Client: The target is a DUF4097 domain-containing protein from Lactobacillus amylovorus: MTIDSPERSITINGSIFNVKKLKQELIIEMPKQELKYLSIDTSNGNISADHLEVQKGKIDTSNGSINIKNLVMKNEFEIDTSNGTVKVGKTNAAGYDLSTSNGHITVEGKNKSDEFEKNTSAENVLSIDTSNGNIYVN

The starting nanobody, numbered sequentially along its chain, is: EVQLVESGGGLVQTGDSLRLSCAASGSIDSKDLKAWFRQAPGKQRELVARVSFFGRLKYADFAKVRFTISRDTAKQTVYLQMSSLRPEDTAVYYCAVGDGGKYYWGQGTQVTVSS

Predicted starting complex, target first:
Amino acid sequence: MTIDSPERSITINGSIFNVKKLKQELIIEMPKQELKYLSIDTSNGNISADHLEVQKGKIDTSNGSINIKNLVMKNEFEIDTSNGTVKVGKTNAAGYDLSTSNGHITVEGKNKSDEFEKNTSAENVLSIDTSNGNIYVN
Amino acid sequence: EVQLVESGGGLVQTGDSLRLSCAASGSIDSKDLKAWFRQAPGKQRELVARVSFFGRLKYADFAKVRFTISRDTAKQTVYLQMSSLRPEDTAVYYCAVGDGGKYYWGQGTQVTVSS
């Protein structure tokens, strides 16, 4: 997982990981097992992960794009950014609650409006909000 | 072991307000105490409102204006404030805790709204 931000707050519970700083990048090497809790709070910079497996997770940034190629979630995962595009390549979420103010939403290659909801009464919902940016979920 | 106890239901008139409470006892993360559902006779249980582990709110369309969910994590309690009640709000109301992608709920509290 790569976090490209000079200002950041990261909380990880129930997991063993290695943390390595390379100039302005923070690289977090995580085990190939489920995280119980992940919270990333950053002001600027992009966040990318090839594979993320969590029970509960939250990513909150003001400026920056978020790209998760494969998200395995057990309970809830929430992504909030003010300015940035959010991409989730694959996920096992049971429900979706997606919203953007100035942007577009694409789900499984099909365009939606500026809001998309599916099965939001489920316990394990993927929630994504941005003000200025697009949302892509495949 | 966790026990969920709903309270605050009763018989009220159209237009009244009512506050439901749900207390959890036992060992839980109080942030997993997160939802109200309701079930009217002959109908399926339906979501009324939820507050996520991280504090994100979601309401059913019928509840968006008239109902408010809140949570007091220190007291392991979740509330449902209902206003402008109507006869169609008559139902058994259940609070719920979330675990492993599923909801678990208590025995419920009856709300009856007369015309």
């Amino acid at each position: 997982m790569t976090i490209d931000s000079p200002e950041r707050s990261i909380t990880i519970n129930g997991s063993i990981f290695n943390v390595k700083k390379l100039k302005q990048e923070l690289i977090i090497e995580m085990p190939k097992q489920e995280l119980k809790y992940l919270s990333i709070d950053t002001s600027n910079g992009n966040i990318s992960a090839d594979h993320l497996e969590v029970q509960k997770g939250k990513i909150d940034t003001s400026n920056g794009s978020i790209n998760i190629k494969n998200l395995v979630m057990k309970n809830e995962f929430e992504i909030d950014t003010s300015n940035g595009t959010v991409k989730v390549g694959k996920t096992n979420a049971a429900g979706y609650d997606l919203s953007t103010s100035n942007g577009h939403i694409t789900v499984e290659g099909k365009n939606k409006s500026d809001e998309f909801e599916k099965n939001t009464s489920a316990e394990n919902v993927l929630s994504i909000d941005t003000s200025n940016g697009n949302i892509y979920v495949n | 072991e966790v026990q969920l106890v709903e309270s605050g239901g009763g018989l009220v008139q159209t237009g009244d307000s009512l506050r439901l409470s749900c207390a959890a006892s036992g060992s839980i993360d109080s942030k997993d105490l997160k939802a109200w559902f309701r079930q009217a006779p002959g109908k399926q249980r339906e979501l009324v409102a939820r507050v996520s582990f991280f504090g994100r709110l979601k309401y059913a369309d019928f509840a968006k204006v008239r109902f408010t969910i809140s949570r007091d994590t220190a007291k392991q309690t979740v509330y449902l404030q209902m206003s402008s009640l109507r006869p169609e709000d008559t139902a058994v109301y259940y609070c719920a805790v979330g675990d492993g992608g599923k909801y678990y709920w208590g025995q419920g509290t009856q709300v009856t709204v007369s015309s």

Consultant: All structures and binding effects here are computed predictions, not laboratory measurements.

Client: What happens with Ser52Thr in CDR2 and Tyr103Leu in CDR3?

Consultant: Predicted binding is far weaker. In the parent, Ser52 touches target Glu76 and hydrogen-bonds to Glu78, while binder Tyr103 bonds to the target backbone at Ser121 and Ala122 and rests against Ala122 and Glu123. The mutant has no reliable placement, and neither mutation can be singled out.

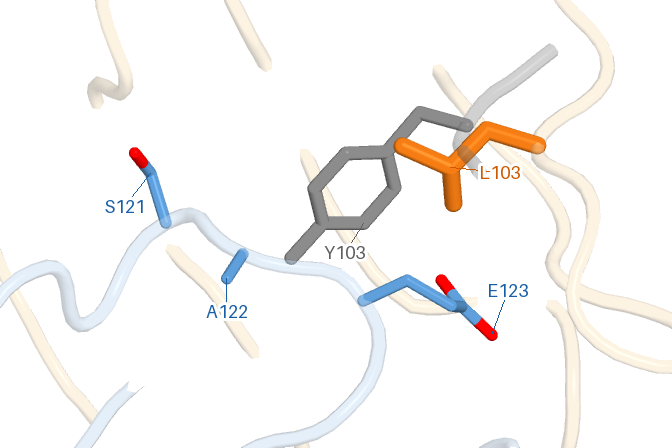
Tyr103Leu, with the old side chain gray, the new one orange, and target Ser121, Ala122 and Glu123 blue. These views use one predicted model apiece and draw its polar contacts as dashes; only those that persist from model to model count as bonds in the text.

Client: And Phe54Glu, in CDR2?

Consultant: It underperforms badly in silico. The parent's ring lies against target Tyr37, Lys56, Gly57, Lys58 and Glu78. Glutamate yields no convincing complex despite the lysines, which suggests that packing matters more here than charge pairing.

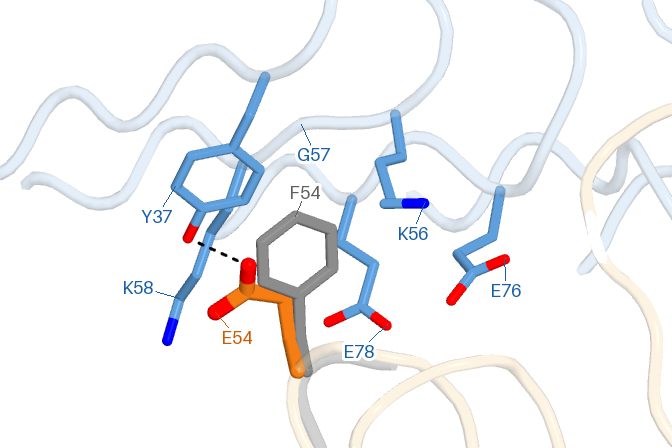
Phe54Glu beside target Tyr37, Lys56, Lys58 and Glu78.

Client: What about a neutral side chain, Phe54Asn?

Consultant: Binding is predicted to be much weaker, with no dependable binding mode. Small, polar asparagine probably cannot replace the ring's broad nonpolar face against the target's strands.

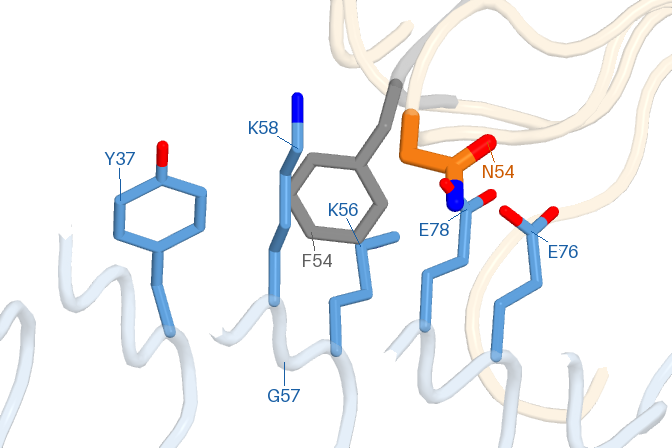
Phe54Asn laid onto the parent's pose, near target Tyr37, Lys56 and Lys58.

Client: How do Arg56Ser in CDR2 and Gly101Ser in CDR3 fare?

Consultant: The mutant greatly underperforms in silico. Arg56 forms salt bridges with target Asp80, Asp97 and Asp129, whereas serine only hydrogen-bonds to target Glu78. Ser101 keeps glycine's backbone bond to target Glu123, but binder Tyr103 loses its hold on target Ala122. Losing the salt bridges is a plausible cause, though the mutations are not separated.

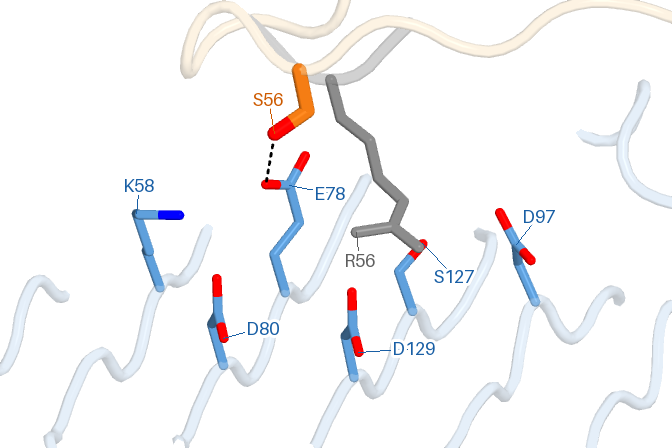
Arg56Ser with target Glu78, Asp80, Asp97 and Asp129.

Client: What does Arg50Gly do in CDR2?

Consultant: It makes predicted binding far weaker. Arg50 hydrogen-bonds to the backbone of target Ala122. Glycine has no side chain to span that gap, which may be why the nanobody's position becomes uncertain.

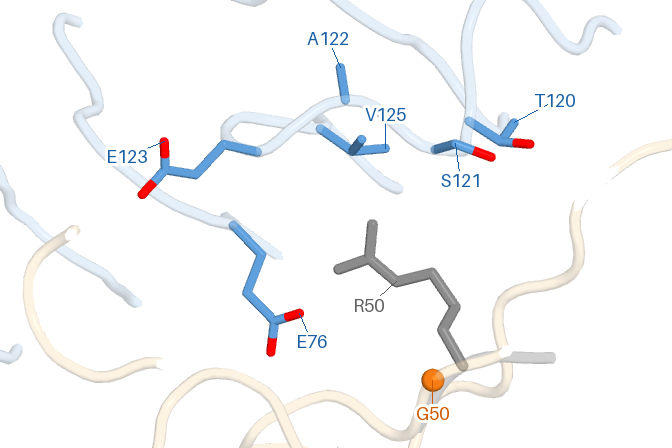
Arg50Gly near target Glu76, Thr120, Ala122 and Val125.

Client: What comes of Arg56Leu with Gly98Asp in CDR3?

Consultant: Predicted binding is much weaker, and no trustworthy complex emerges. Leucine cannot pair with the target's aspartates as arginine does. Gly98 only grazes target Glu123, so an aspartate there could bring like charges together. Either mutation, or both, may be responsible.

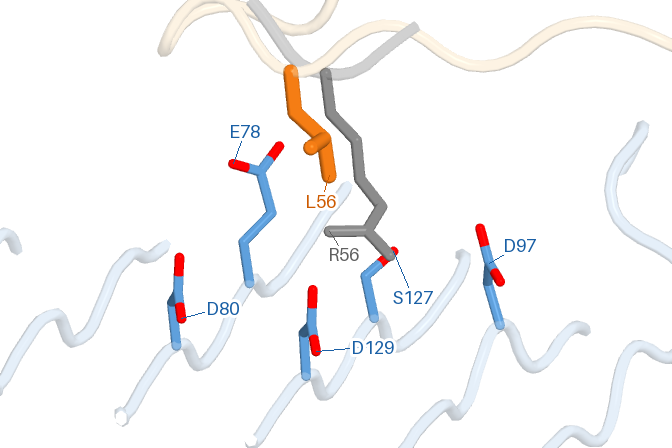
Arg56Leu with target Asp80, Asp97, Ser127 and Asp129.

Client: How does Phe54Arg compare with the parent?

Consultant: It underperforms by a wide margin in silico and has no well-defined position on the target. The mutation removes the ring and puts a positive charge near target Lys56 and Lys58, both likely drawbacks.

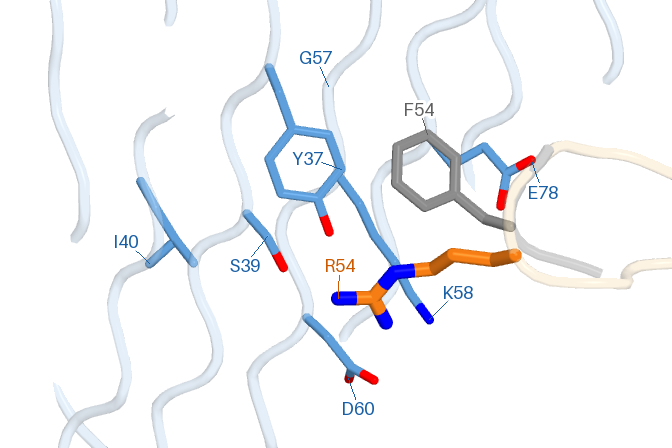
Phe54Arg laid onto the parent's pose, near target Tyr37, Lys58, Asp60 and Glu78.

Client: And Arg50Tyr with Gly101Ser?

Consultant: This pair underperforms in silico. Tyr50 bonds to target Glu76 instead of Ala122, and the backbone bond to target Glu123 shifts from binder position 101 to Gly100. Binder Arg56 also trades its salt bridge with target Asp129 for one with Glu78. The new bonds apparently do not repay the losses.

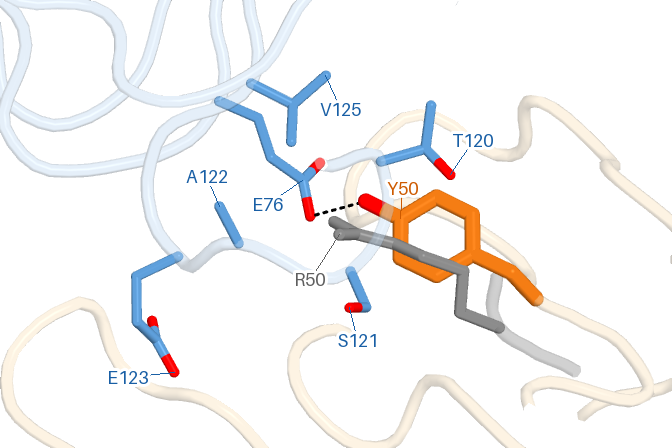
Arg50Tyr alongside target Glu76, Ala122 and Glu123.

Client: How about Tyr103Glu alone?

Consultant: Predicted binding is weaker. Glutamate still touches target Glu123 but loses tyrosine's bonds to the target backbone, and framework Leu47 loses contact with target Ser121. Placing one acid beside another may add to the cost.

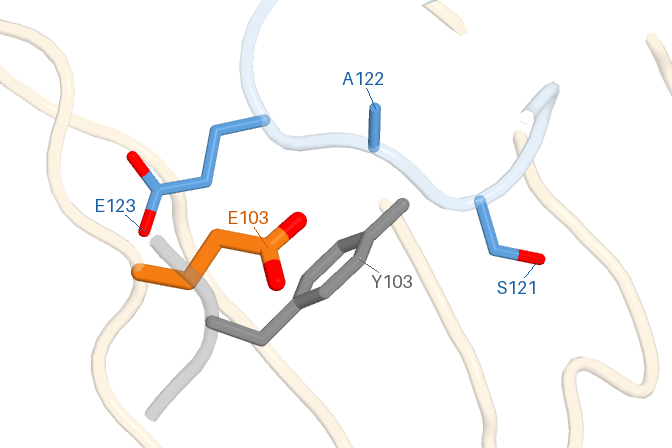
Tyr103Glu beside target Ser121, Ala122 and Glu123.

Client: What happens with Lys58Ile in CDR2 and Tyr103Phe?

Consultant: The mutant outperforms the parent in silico, and both mutations carry forward. Binder Lys58 forms salt bridges with target Asp97 and Glu117; isoleucine gives these up and sits against Asp97 and Thr120. Phe103 stays against target Ala122 and Glu123, exchanging tyrosine's hydrogen bonds for a backbone bond to Glu123. Binder Phe53 loses a backbone bond to target Glu76. Nonpolar packing may suit these sites because polar groups are costly to strip of water, but each mutation's share is unknown.

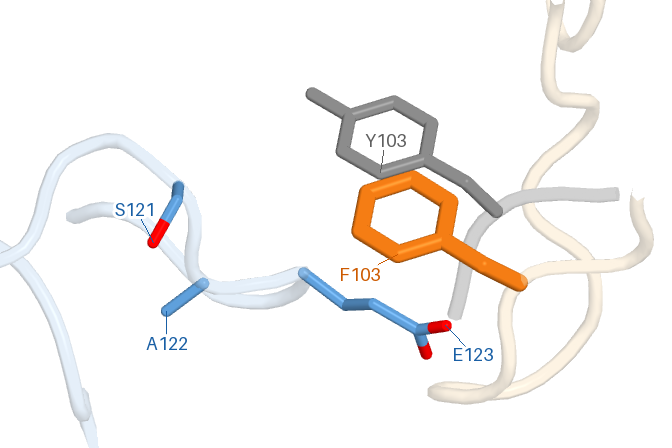
Tyr103Phe beside target Ser121, Ala122 and Glu123.

Client: And Asp99Glu in CDR3?

Consultant: Predicted binding is stronger, so this mutant becomes the parent. Asp99 has no lasting contact with the target, while the longer glutamate just brushes target Asn75 and Glu123. Such faint contacts do not explain the gain.

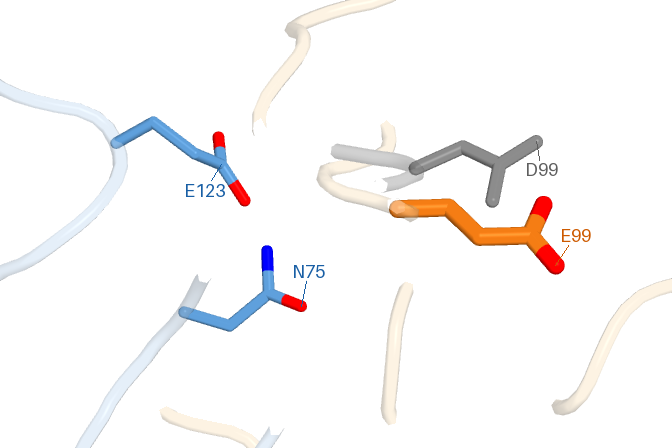
Asp99Glu near target Asn75 and Glu123.

Client: What does Asp32Leu do in CDR1?

Consultant: It underperforms in silico. Asp32 makes a salt bridge with target Lys56, which leucine hardly reaches. The lost charge pair is the likely reason, and the aspartate stays.

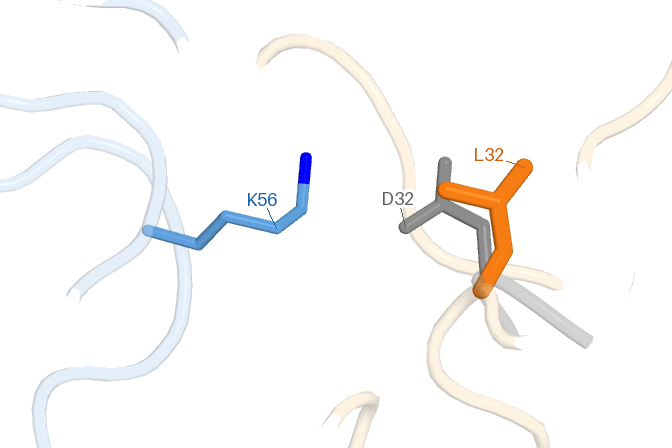
Asp32Leu with target Lys56.

Client: How do Ile28Thr in CDR1 and Leu57Ile in CDR2 fare?

Consultant: Together they outperform the parent in silico, and both are kept. Neither position holds a steady contact with the target before or after. Elsewhere, binder Gly100 and Gly101 gain backbone hydrogen bonds to target Asn75, so the effect may be indirect, through how the loops settle. It cannot be assigned to either mutation alone.

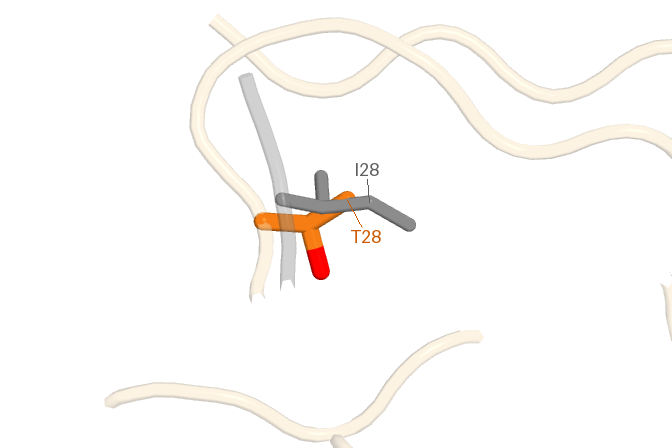
Ile28Thr, with no target residue close enough to be drawn.

Client: What about Ile58Pro?

Consultant: Binding is predicted to be weaker. Isoleucine lies against target Asp97 and Thr120, whereas proline only skims Asp97. Binder Leu33, Leu47 and Lys102 gain contacts, but Arg50 comes away from target Val125, and binder Ser52 and Phe54 from target Glu76. Proline's rigid ring may reshape CDR2 as well as covering less surface.

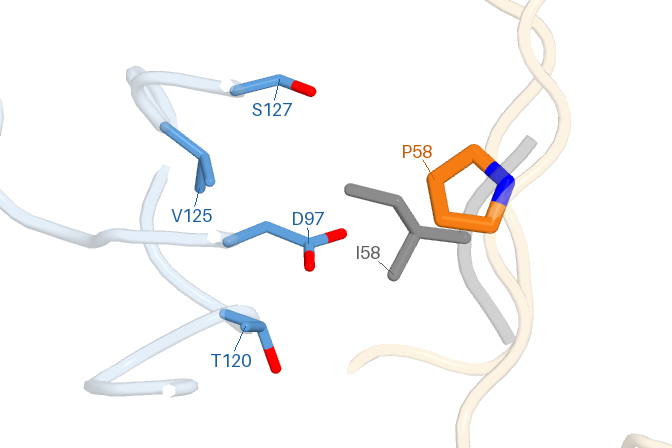
Ile58Pro near target Asp97, Thr120, Val125 and Ser127.

Client: And Phe54Leu with Gly101Pro?

Consultant: This mutant underperforms severely in silico and cannot be placed with confidence. Leucine is nonpolar but lacks the flat ring that covers the patch around target Tyr37 and Gly57. Proline restricts the backbone and has no amide hydrogen, which could disrupt the bond from Gly101 to target Asn75. The two effects cannot be told apart.

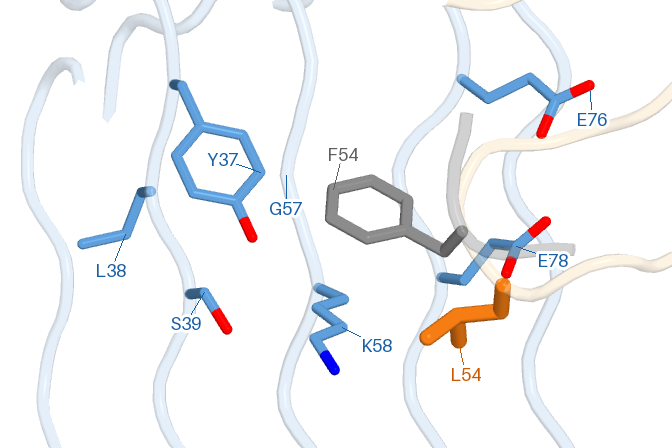
Phe54Leu beside target Tyr37, Gly57, Lys58 and Glu78.

Client: What comes of Phe54Tyr with Phe103Tyr?

Consultant: Predicted binding is far weaker. Tyr54 hydrogen-bonds to the target backbone at Leu38 and Lys56, but no longer lies against Tyr37, Glu76 or Glu78. Binder Tyr103 bonds to the backbone of target Ser121, while binder Gly100 and Gly101 lose their bonds to target Asn75. The added hydrogen bonds seem not to offset these losses, though neither mutation is isolated.

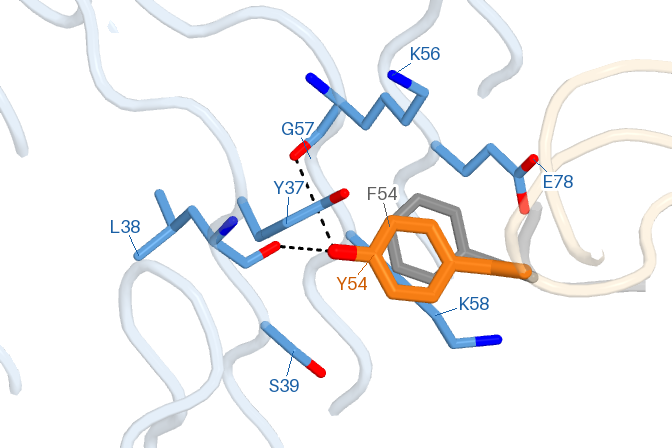
Phe54Tyr with target Tyr37, Leu38, Ser39, Lys56 and Lys58.

Client: Which design comes out best overall?

Consultant: The one carrying Ile28Thr, Leu57Ile, Lys58Ile, Asp99Glu and Tyr103Phe. Its predicted binding is far stronger than the starting nanobody's, and its interface is modelled with confidence.

Its sequence is: EVQLVESGGGLVQTGDSLRLSCAASGSTDSKDLKAWFRQAPGKQRELVARVSFFGRIIYADFAKVRFTISRDTAKQTVYLQMSSLRPEDTAVYYCAVGEGGKFYWGQGTQVTVSS

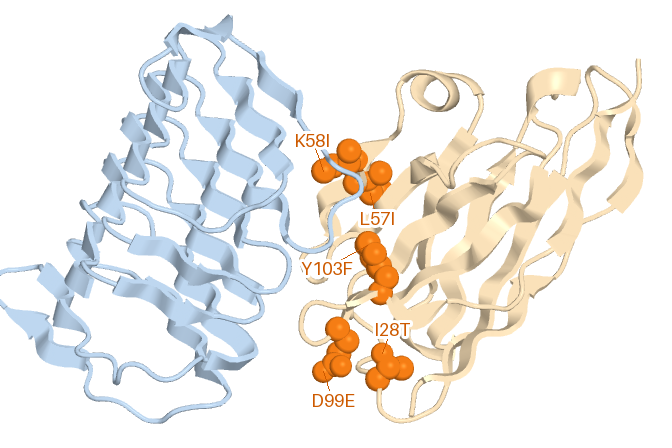
The whole final complex, with the target pale blue, the binder pale orange and the side chains that differ from the start as orange spheres.

Client: So what does this target want from a binder?

Consultant: The predictions favor a CDR2 that lays aromatic rings on the target's strands. Binder Phe53 and Phe54 both cover target Tyr37 and Lys56, and every mutant that replaces Phe54 is predicted to bind far more weakly. Around these rings, the predictions favor well-placed polar groups: binder Asp32 for target Lys56, binder Ser52 for target Glu78, binder Arg50 for the target backbone at Thr120 and Ala122, and binder Arg56 for target Asp97 and Asp129. The case for Ser52 and Arg56 rests on contacts and paired mutations only.

Along the target loop from Thr120 to Glu123, the favored combination is isoleucine at binder position 58 and phenylalanine at 103, supported by framework Phe37 and Leu47. In CDR3, Gly100 and Gly101 offer their backbone to target Asn75. The predictions argue against charged or small polar residues at binder position 54, removing either arginine or Asp32, glutamate at 103, and proline at 58.